# Antibody variants against the transcriptional regulator NarL

The target is the transcriptional regulator NarL from Roseobacteraceae, possibly a single domain of it.

Target sequence: MIFWMRRISSTRRAAELFVLRLAADGLTNKEIARDMNANEVTVKMHMRSICKKLGARNRAHAAMISRERALI

Starting antibody Fv (heavy chain H: and light chain L:, each numbered sequentially; target residues carry no prefix): VH: EVQLVESGGGLVQPGGSLRLSCAASGFTISSYEMHWVRQAPGKGLEWVASIDPAESYTSYADSVKGRFTISADTSKNTAYLQMNSLRAEDTAVYYCARIGSVTDYGAIFDLYYWGQGTLVTVSS VL: DIQMTQSPSSLSASVGDRVTITCRASQSIDDDLAWYQQKPGKAPKLLIYSATSLASGVPSRFSGSRSGTDFTLTISSLQPEDFATYYCQQDYDMALTFGQGTKVEIK

Computed backbone of the complex, before any changes:
């Protein structure tokens, strides 16, 4: 777990990390939403927030950056 | 009600500069993603730039990177597009747009609110 | 960048016709696709978001569908107010891209 995630509530940070890990495993937003017992809109909100924080162009780029920085 | 009013368009020579304003009412500009989208005469829509003030995030189309800067002034509830080193191909109507909200039936990632547009003409 | 290719570029149709417009993404974009309607001299108006969801106030004759990277906007029975230009737009990337547009004209 890395400091930028600690600037946000622990619940939101945990959800973002979970979304990021599943995206890096190749799951679609629908599959992630099912695994989180959440809706697709919530997953997409987390994904976009992750991309903005990492400076990633999309979820695939975010996954790559996260592996390089050992966030997942 | 949400309203967006663009201003600052006009005629400018190549290499010149212009600043567009998007005055917002009915919401607080720092709470929403804002975008600039342009349309050259007789042509399609082209995304130009985005800002999310809450995330300190900006992004730009490759065609304008290094020349255009998007910003927001919370005290004036206004977004701006500073356009430098203007070229003939920048000639377009420039729209500002805001994403939807929960009360917009889930269209929270999409350009739901649009201004009327302001015309920028770059010509010798 | 993700390219959005619309087809056709223009079409002529009569009131009451069923109209189908297609948009193809250059890669998988999940359901991150919106459709906009634009009339001359006006700003675009959101019609469909998330590939298939109708925006507020949009008539039910409009529908969206997806098959892989192919997206379709259908107008089941064209009305006089539907003569306009239609654009698809992806938001899978943070850098948004639009299709080139499809002009629907009176036959």
């Amino acid at each position: 777990m890395i400091f930028w995630m600690r600037r946000i509530s622990s619940t939101r940070r945990a959800a973002e990390l979970f979304v990021l890990r599943l995206a890096a495993d190749g799951l679609t937003n629908k599959e992630i939403a099912r695994d989180m017992n959440a809706n697709e809109v919530t997953v997409k909100m987390h994904m976009r927030s992750i991309c903005k924080k990492l400076g990633a162009r999309n979820r695939a780029h975010a996954a790559m950056i996260s592996r390089e920085r050992a966030l997942i | 009600e949400v309203q967006l009013v663009e201003s600052g368009g006009g005629l400018v020579q190549p290499g010149g500069s212009l600043r567009l304003s998007c005055a917002a009412s009915g919401f607080t500009i720092s709470s929403y993603e804002m975008h600039w989208v342009r349309q050259a005469p007789g042509k399609g829509l082209e995304w130009v730039a985005s800002i999310d003030p809450a995330e300190s995030y900006t992004s730009y189309a490759d065609s304008v990177k290094g020349r255009f800067t998007i910003s927001a002034d919370t005290s004036k509830n206004t977004a701006y597009l500073q356009m430098n080193s203007l070229r003939a191909e920048d000639t377009a109507v420039y729209y500002c747009a805001r994403i939807g909200s929960v009360t917009d039936y889930g269209a929270i990632f999409d350009l739901y609110y649009w201004g009327q547009g302001t015309l920028v003409t770059v010509s010798s | 960048d993700i390219q959005m290719t619309q087809s056709p570029s223009s079409l002529s149709a009569s009131v009451g016709d069923r109209v189908t417009i297609t948009c193809r993404a250059s890669q998988s974009i999940d359901d991150d696709l919106a459709w906009y309607q634009q009339k001359p001299g006006k700003a675009p108006k959101l019609l469909i978001y998330s590939a298939t969801s109708l925006a507020s106030g949009v008539p039910s004759r409009f529908s969206g569908s997806r098959s892989g990277t192919d997206f379709t906007l259908t107008i089941s029975s064209l009305q006089p107010e539907d003569f306009a230009t239609y654009y698809c737009q992806q938001d899978y990337d943070m850098a948004l891209t639009f299709g080139q547009g499809t002009k629907v004209e009176i036959k």

All structures and changes in binding described here are computed predictions, not laboratory observations.

## 1. L:Tyr92Asp

In the starting design, L:Tyr92 of CDR-L3 rests against Asn58 and Arg59. Replacing it with aspartate brings a large predicted loss, and the model can no longer place the antibody reliably. A negative charge near an arginine might look attractive, but it probably cannot substitute for the broad surface of the ring.

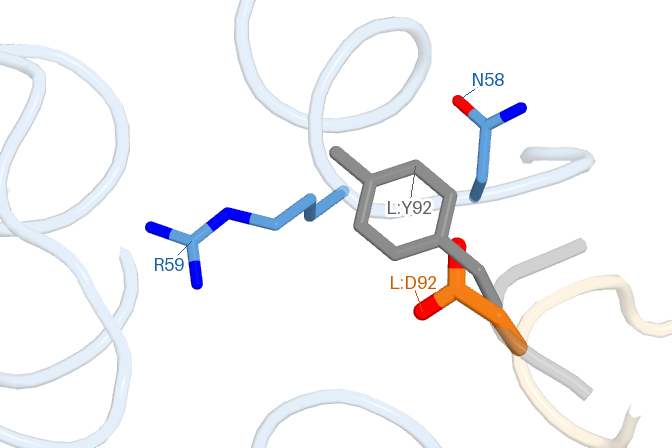
L:Tyr92Asp beside Asn58 and Arg59, with the old side chain in gray, the new one in orange and target residues in blue. Each close-up shows one of several predicted models, with close polar atoms joined by dashes; the text goes by what most predictions agree on, which may be fewer bonds.

## 2. L:Met94Asp

L:Met94, also in CDR-L3, nestles among Arg48, Cys51, Lys52 and Arg57, and its backbone hydrogen-bonds to that of Arg57. Aspartate here is computed to be strongly unfavorable, leaving the binding geometry uncertain. Although the neighbors are mostly basic, their long carbon stems and the cysteine likely form a site suited to a flexible, nonpolar side chain.

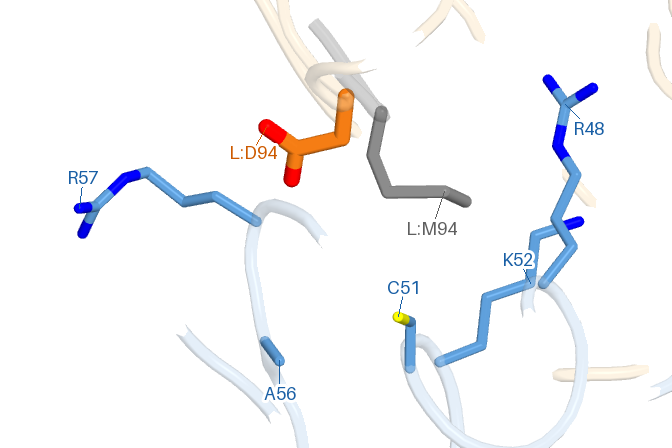
L:Met94Asp with Arg48, Cys51, Lys52, Ala56 and Arg57.

## 3. L:Asp93Pro

Between those two positions, L:Asp93 forms a salt bridge with Arg57 and a hydrogen bond to Asn58. The predicted effect of proline is sharply negative, and no dependable arrangement of the complex emerges. Losing the carboxylate is a plausible cause, and proline may also constrain the loop. The starting design remains the running best.

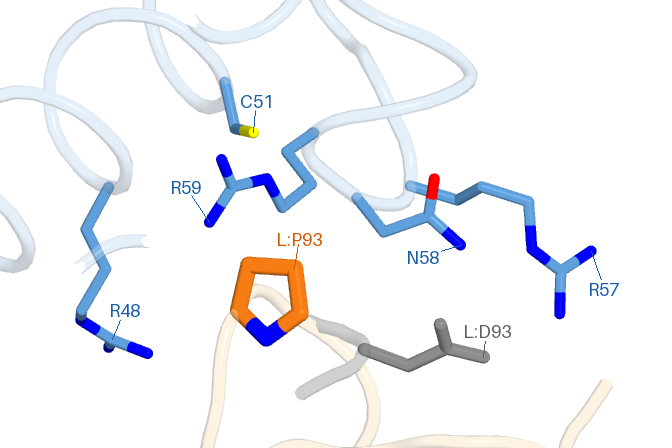
L:Asp93Pro, overlaid on the earlier design's pose, with Arg48, Cys51, Arg57, Asn58 and Arg59.

## 4. L:Thr52Asp

L:Thr52 lies in CDR-L2 and has no persistent contact with the target. Aspartate is expected to enhance affinity, and this variant becomes the running best.

The new residue has no stable partner in this model either. Elsewhere, L:Asp30 now lies against Thr28 and hydrogen-bonds to Asn29, including its backbone, while L:Met94 loses its packing against Arg57. Extra negative charge may suit this basic target surface, but no direct contact explains the gain.

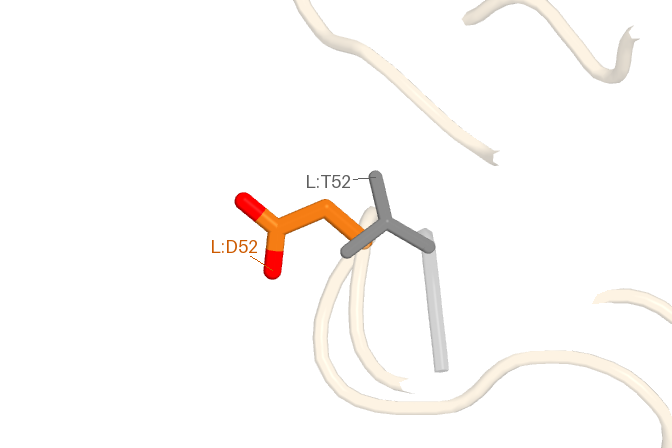
L:Thr52Asp, with no target residue near enough to be drawn.

## 5. H:Tyr57Lys

In CDR-H2, H:Tyr57 leans on the target's Lys52. Compared with the running best, lysine at this position gives a large predicted loss. It still touches Lys52, but a salt bridge between L:Asp32 and Arg59 disappears. An aromatic ring is probably a better surface for the target lysine, and adding a like charge may compound its removal.

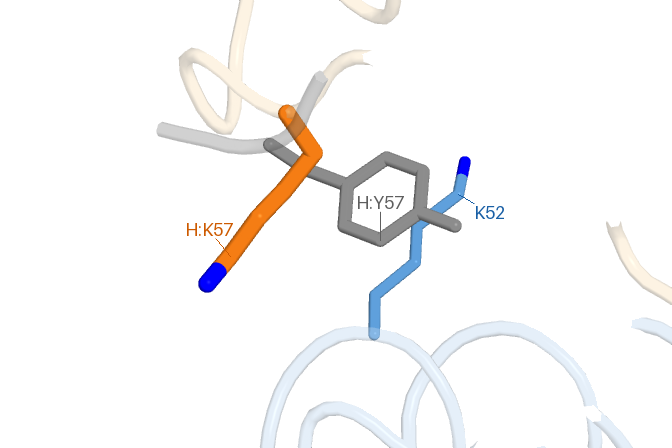
H:Tyr57Lys next to Lys52.

## 6. L:Leu96Trp

L:Leu96, near the end of CDR-L3, makes no lasting contact with the target. Tryptophan is computed to be favorable, so the running best now carries L:Thr52Asp + L:Leu96Trp.

The larger ring reaches Arg48, and indoles are well suited to lying against arginine. The heavy chain also adjusts: H:Glu55 gains a hydrogen bond to Ser49, and H:Val102 meets Val41 and Thr42, while H:Ile108 leaves Val41. The benefit may come from both filling space and settling the neighboring loops.

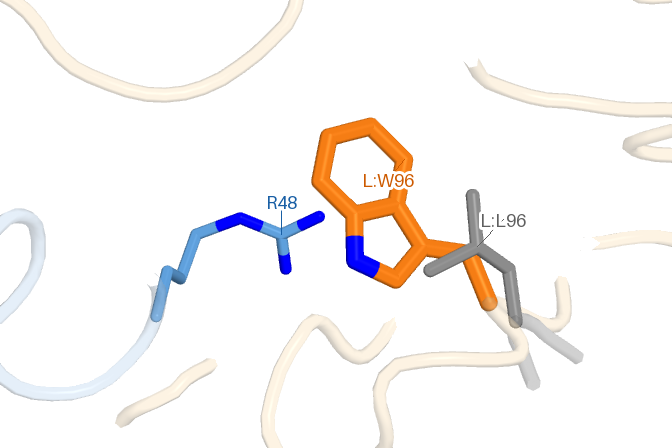
L:Leu96Trp with Arg48.

## 7. H:Glu33Val

H:Glu33 of CDR-H1 forms salt bridges with both Arg48 and Lys52, and also packs against the latter. Valine is expected to reduce affinity greatly, and the model finds no convincing way to dock the variant. A short, nonpolar side chain can balance neither charge, which suggests that this double pairing anchors the heavy chain.

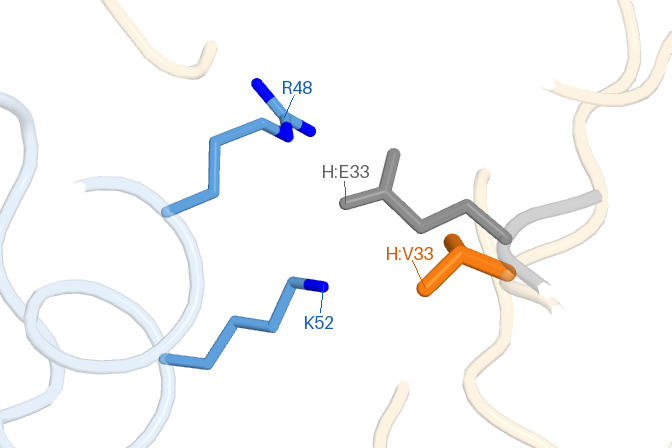
H:Glu33Val, overlaid on the earlier design's pose, with Arg48 and Lys52.

## 8. L:Asp52Gln

In the running best, which now includes L:Trp96, the previously introduced L:Asp52 forms a salt bridge with Lys30. Changing it to glutamine has a strongly negative predicted effect.

Glutamine finds no regular partner. H:Glu55 also loses a salt bridge with Arg12, and H:Ile108 returns to Val41 as H:Val102 leaves Val41 and Thr42. Since both neutral residues tried here, threonine and glutamine, fare worse than aspartate, the charge probably matters.

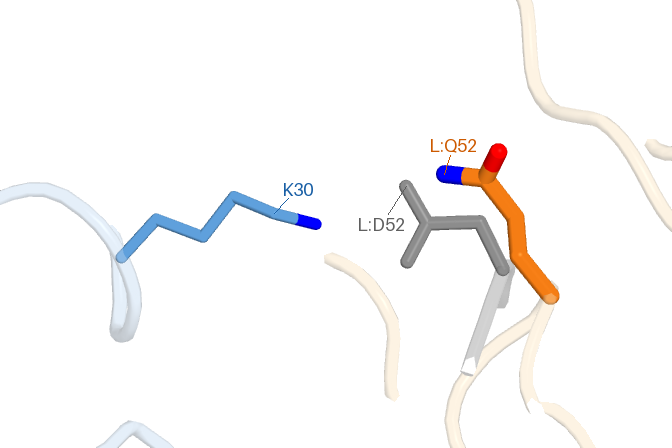
L:Asp52Gln near Lys30.

## 9. L:Ser50Tyr

L:Ser50 in CDR-L2 only grazes Lys30, Glu40 and Lys44. With tyrosine in its place, the predicted loss is large.

The tyrosine does make contacts, hydrogen-bonding to Asn29 and packing against Glu40 and Lys44. However, H:Val102 and H:Ala107 both lose Val41, and H:Val102 loses Thr42. The bulky ring may push the target away from CDR-H3, so that local additions cost more than they contribute.

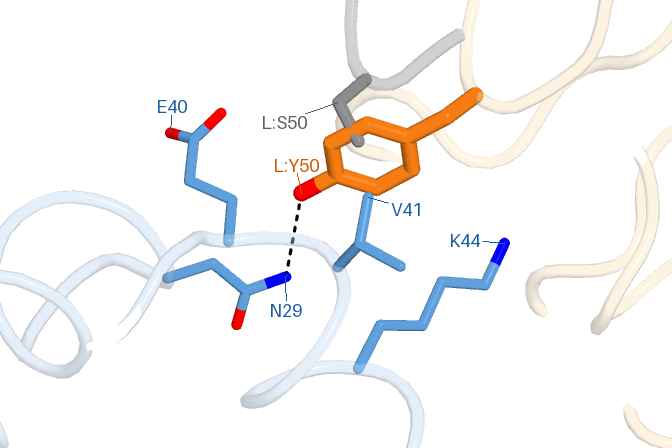
L:Ser50Tyr with Asn29, Glu40, Val41 and Lys44.

## 10. L:Asp93Asn

In the running best, L:Asp93 packs against Arg57 as well as forming its salt bridge there and its hydrogen bond to Asn58. Asparagine, nearly identical in shape, is computed to be highly unfavorable.

It merely rests against Asn58, and the heavy chain loses the H:Glu55 bond to Ser49 and the H:Val102 contacts. Taken with the proline variant, this points to the negative charge as the important feature.

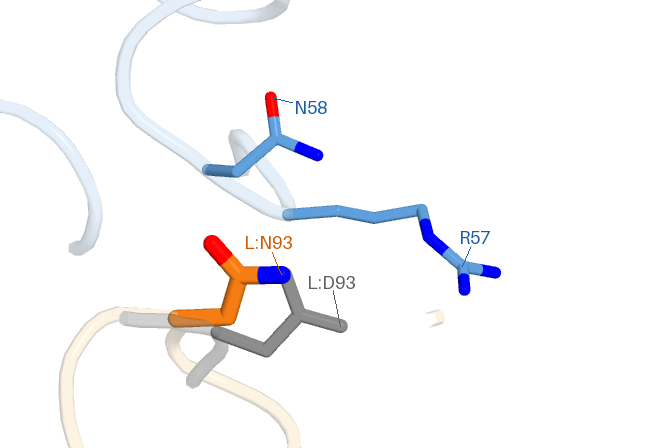
L:Asp93Asn with Arg57 and Asn58.

## 11. H:His35Tyr

H:His35 of CDR-H1 makes only glancing contact with Arg48. Tyrosine is expected to reduce affinity substantially. It gains a hydrogen bond to Arg48, but H:Val102 and H:Ala107 lose their hold on the target, while H:Ile108 regains Val41. The longer side chain probably crowds a site already occupied by H:Glu33, H:Phe109 and L:Trp96.

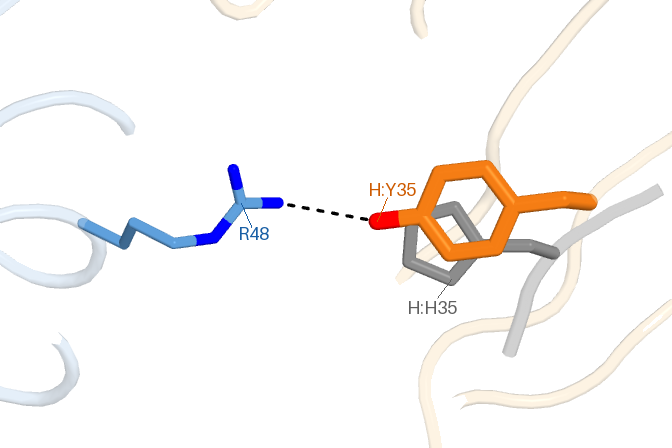
H:His35Tyr beside Arg48.

## 12. L:Asp31Lys

In CDR-L1, L:Asp31 hydrogen-bonds to Asn29 and forms a salt bridge with Lys30, though it also sits near the like-charged Glu40. The predicted effect of reversing its charge with lysine is strongly negative.

The lysine engages nothing consistently, not even Glu40, and the H:Glu55 bridge to Arg12 and the H:Val102 contacts vanish. Pairing with Lys30 and Asn29 apparently outweighs any repulsion from Glu40.

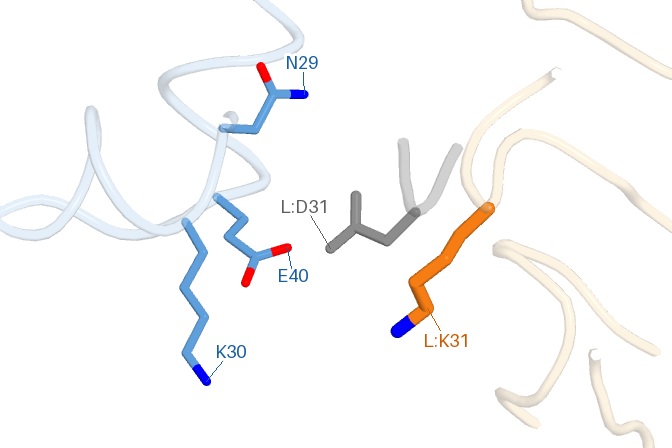
L:Asp31Lys with Asn29, Lys30 and Glu40.

## 13. H:Tyr57Asn

This variant exchanges H:Tyr57, which lies against Lys52, for a small, neutral asparagine. A large predicted loss follows. Contact with Lys52 persists, but H:Glu55 parts from Ser49, and H:Val102 from Val41 and Thr42. Because asparagine adds no charge, repulsion cannot account for both results at this position; the missing ring could.

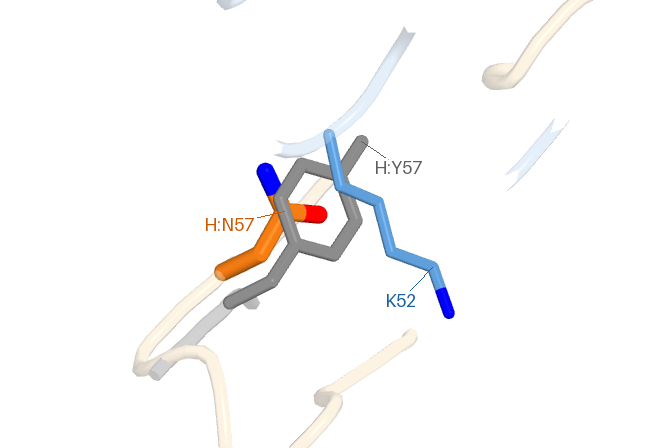
H:Tyr57Asn next to Lys52.

## 14. H:Glu55Asp

H:Glu55 in CDR-H2 forms a salt bridge with Arg12, hydrogen-bonds to Ser49 and packs against Lys52, with the like-charged Glu16 nearby. Shortening it to aspartate is computed to be markedly unfavorable.

The aspartate gives up Arg12 and Ser49 and pairs with Lys52 instead. Meanwhile, Lys52 loses its bridge to H:Glu33 and its packing with H:Asp52, and H:Ile108 contacts Val41 and Met45 as H:Val102 leaves Val41. The shorter acid seems to compete for a lysine that already has partners.

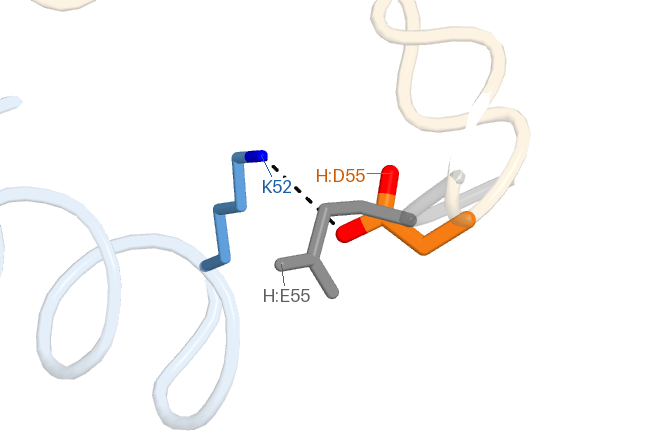
H:Glu55Asp with Lys52, the earlier binder overlaid on the new pose.

## 15. L:Met94Phe

Here phenylalanine replaces L:Met94 in its site among Arg48, Cys51, Lys52 and Arg57. This is expected to reduce affinity considerably.

The ring keeps all those neighbors and the backbone hydrogen bond, so its own contacts do not explain the loss. Elsewhere, H:Asp52 stops packing against Lys52, H:Glu55 loses Ser49, and H:Ile108 takes over from H:Val102 at Val41. Methionine may fit in a way that neither a rigid ring nor a short acid can.

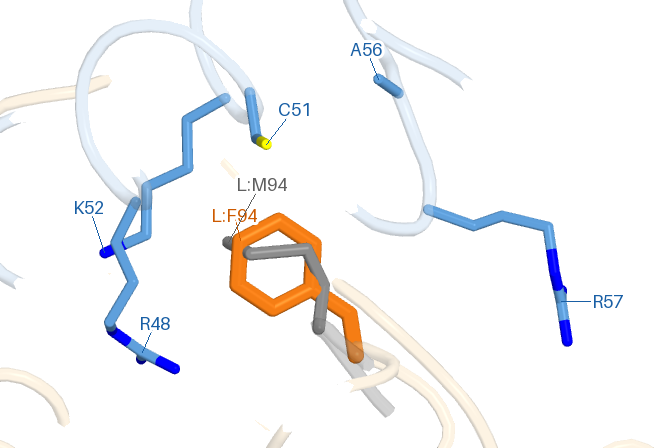
L:Met94Phe with Arg48, Cys51, Lys52, Ala56 and Arg57.

## 16. H:Tyr57Gln

Glutamine, longer than asparagine and also neutral, takes the place of H:Tyr57 against Lys52. The predicted effect is heavily negative. Lys52 is still touched, but the H:Glu55 bond to Ser49 and the H:Val102 contacts are lost, and H:Ile108 moves back onto Val41. Lysine, asparagine and glutamine all preserve the contact yet fare poorly, suggesting that the broad aromatic face is what counts.

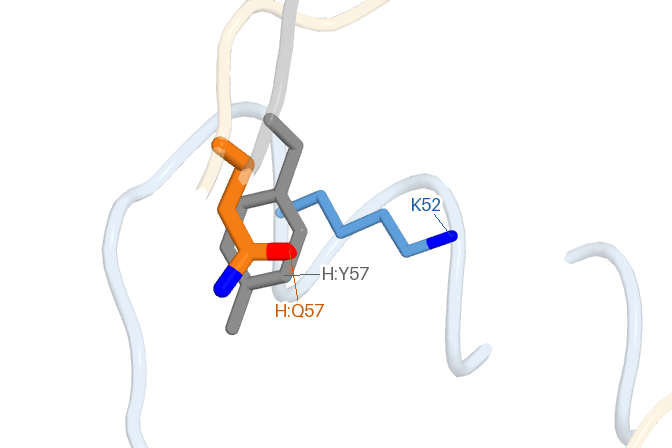
H:Tyr57Gln next to Lys52.

## The resulting design

The overall best is L:Thr52Asp + L:Leu96Trp, with a confidently modelled interface and a large predicted gain over the start.

Final sequence: VH: EVQLVESGGGLVQPGGSLRLSCAASGFTISSYEMHWVRQAPGKGLEWVASIDPAESYTSYADSVKGRFTISADTSKNTAYLQMNSLRAEDTAVYYCARIGSVTDYGAIFDLYYWGQGTLVTVSS VL: DIQMTQSPSSLSASVGDRVTITCRASQSIDDDLAWYQQKPGKAPKLLIYSADSLASGVPSRFSGSRSGTDFTLTISSLQPEDFATYYCQQDYDMAWTFGQGTKVEIK

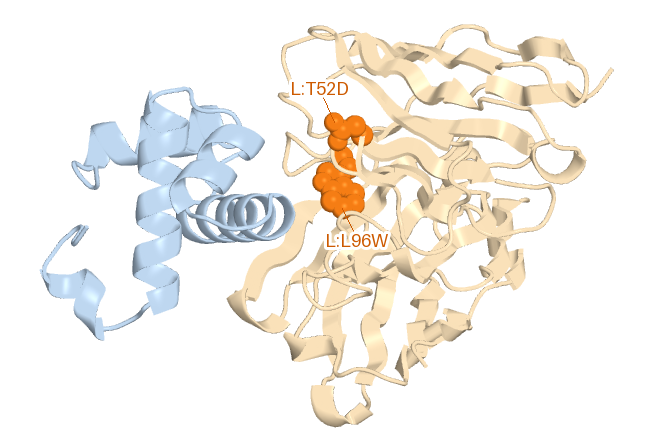
The final complex, with the target in pale blue, the binder in pale orange and the replaced side chains as orange spheres.

## What the predictions favor against NarL

The predictions favor acidic residues facing the target's basic side chains: H:Glu33 at Arg48 and Lys52, L:Asp93 at Arg57, and L:Asp31 and L:Asp52 at Lys30. Length matters too, with H:Glu55 reaching Arg12 and Ser49 where aspartate does not. H:Asp52 at Lys52, L:Asp30 at Arg59, and L:Asp32 and L:Asp91 at Lys44 extend this pattern, though they were not varied.

The same basic residues also call for packing partners: aromatic rings at H:Tyr57, L:Tyr92 and L:Trp96, and a flexible methionine at L:Met94. In CDR-H3, H:Phe109 covers Val41, Lys44, Met45 and Arg48, while H:Val102 and H:Ala107 add contacts at Val41. Many unfavorable variants lose the H:Val102 contact, which may signal a disturbed overall fit.

The predictions argue against removing or reversing the paired negative charges, exchanging packing residues for acids or amides, and placing bulky tyrosines at L:Ser50 or H:His35. A new contact appears worthwhile only when the rest of the interface can accommodate it.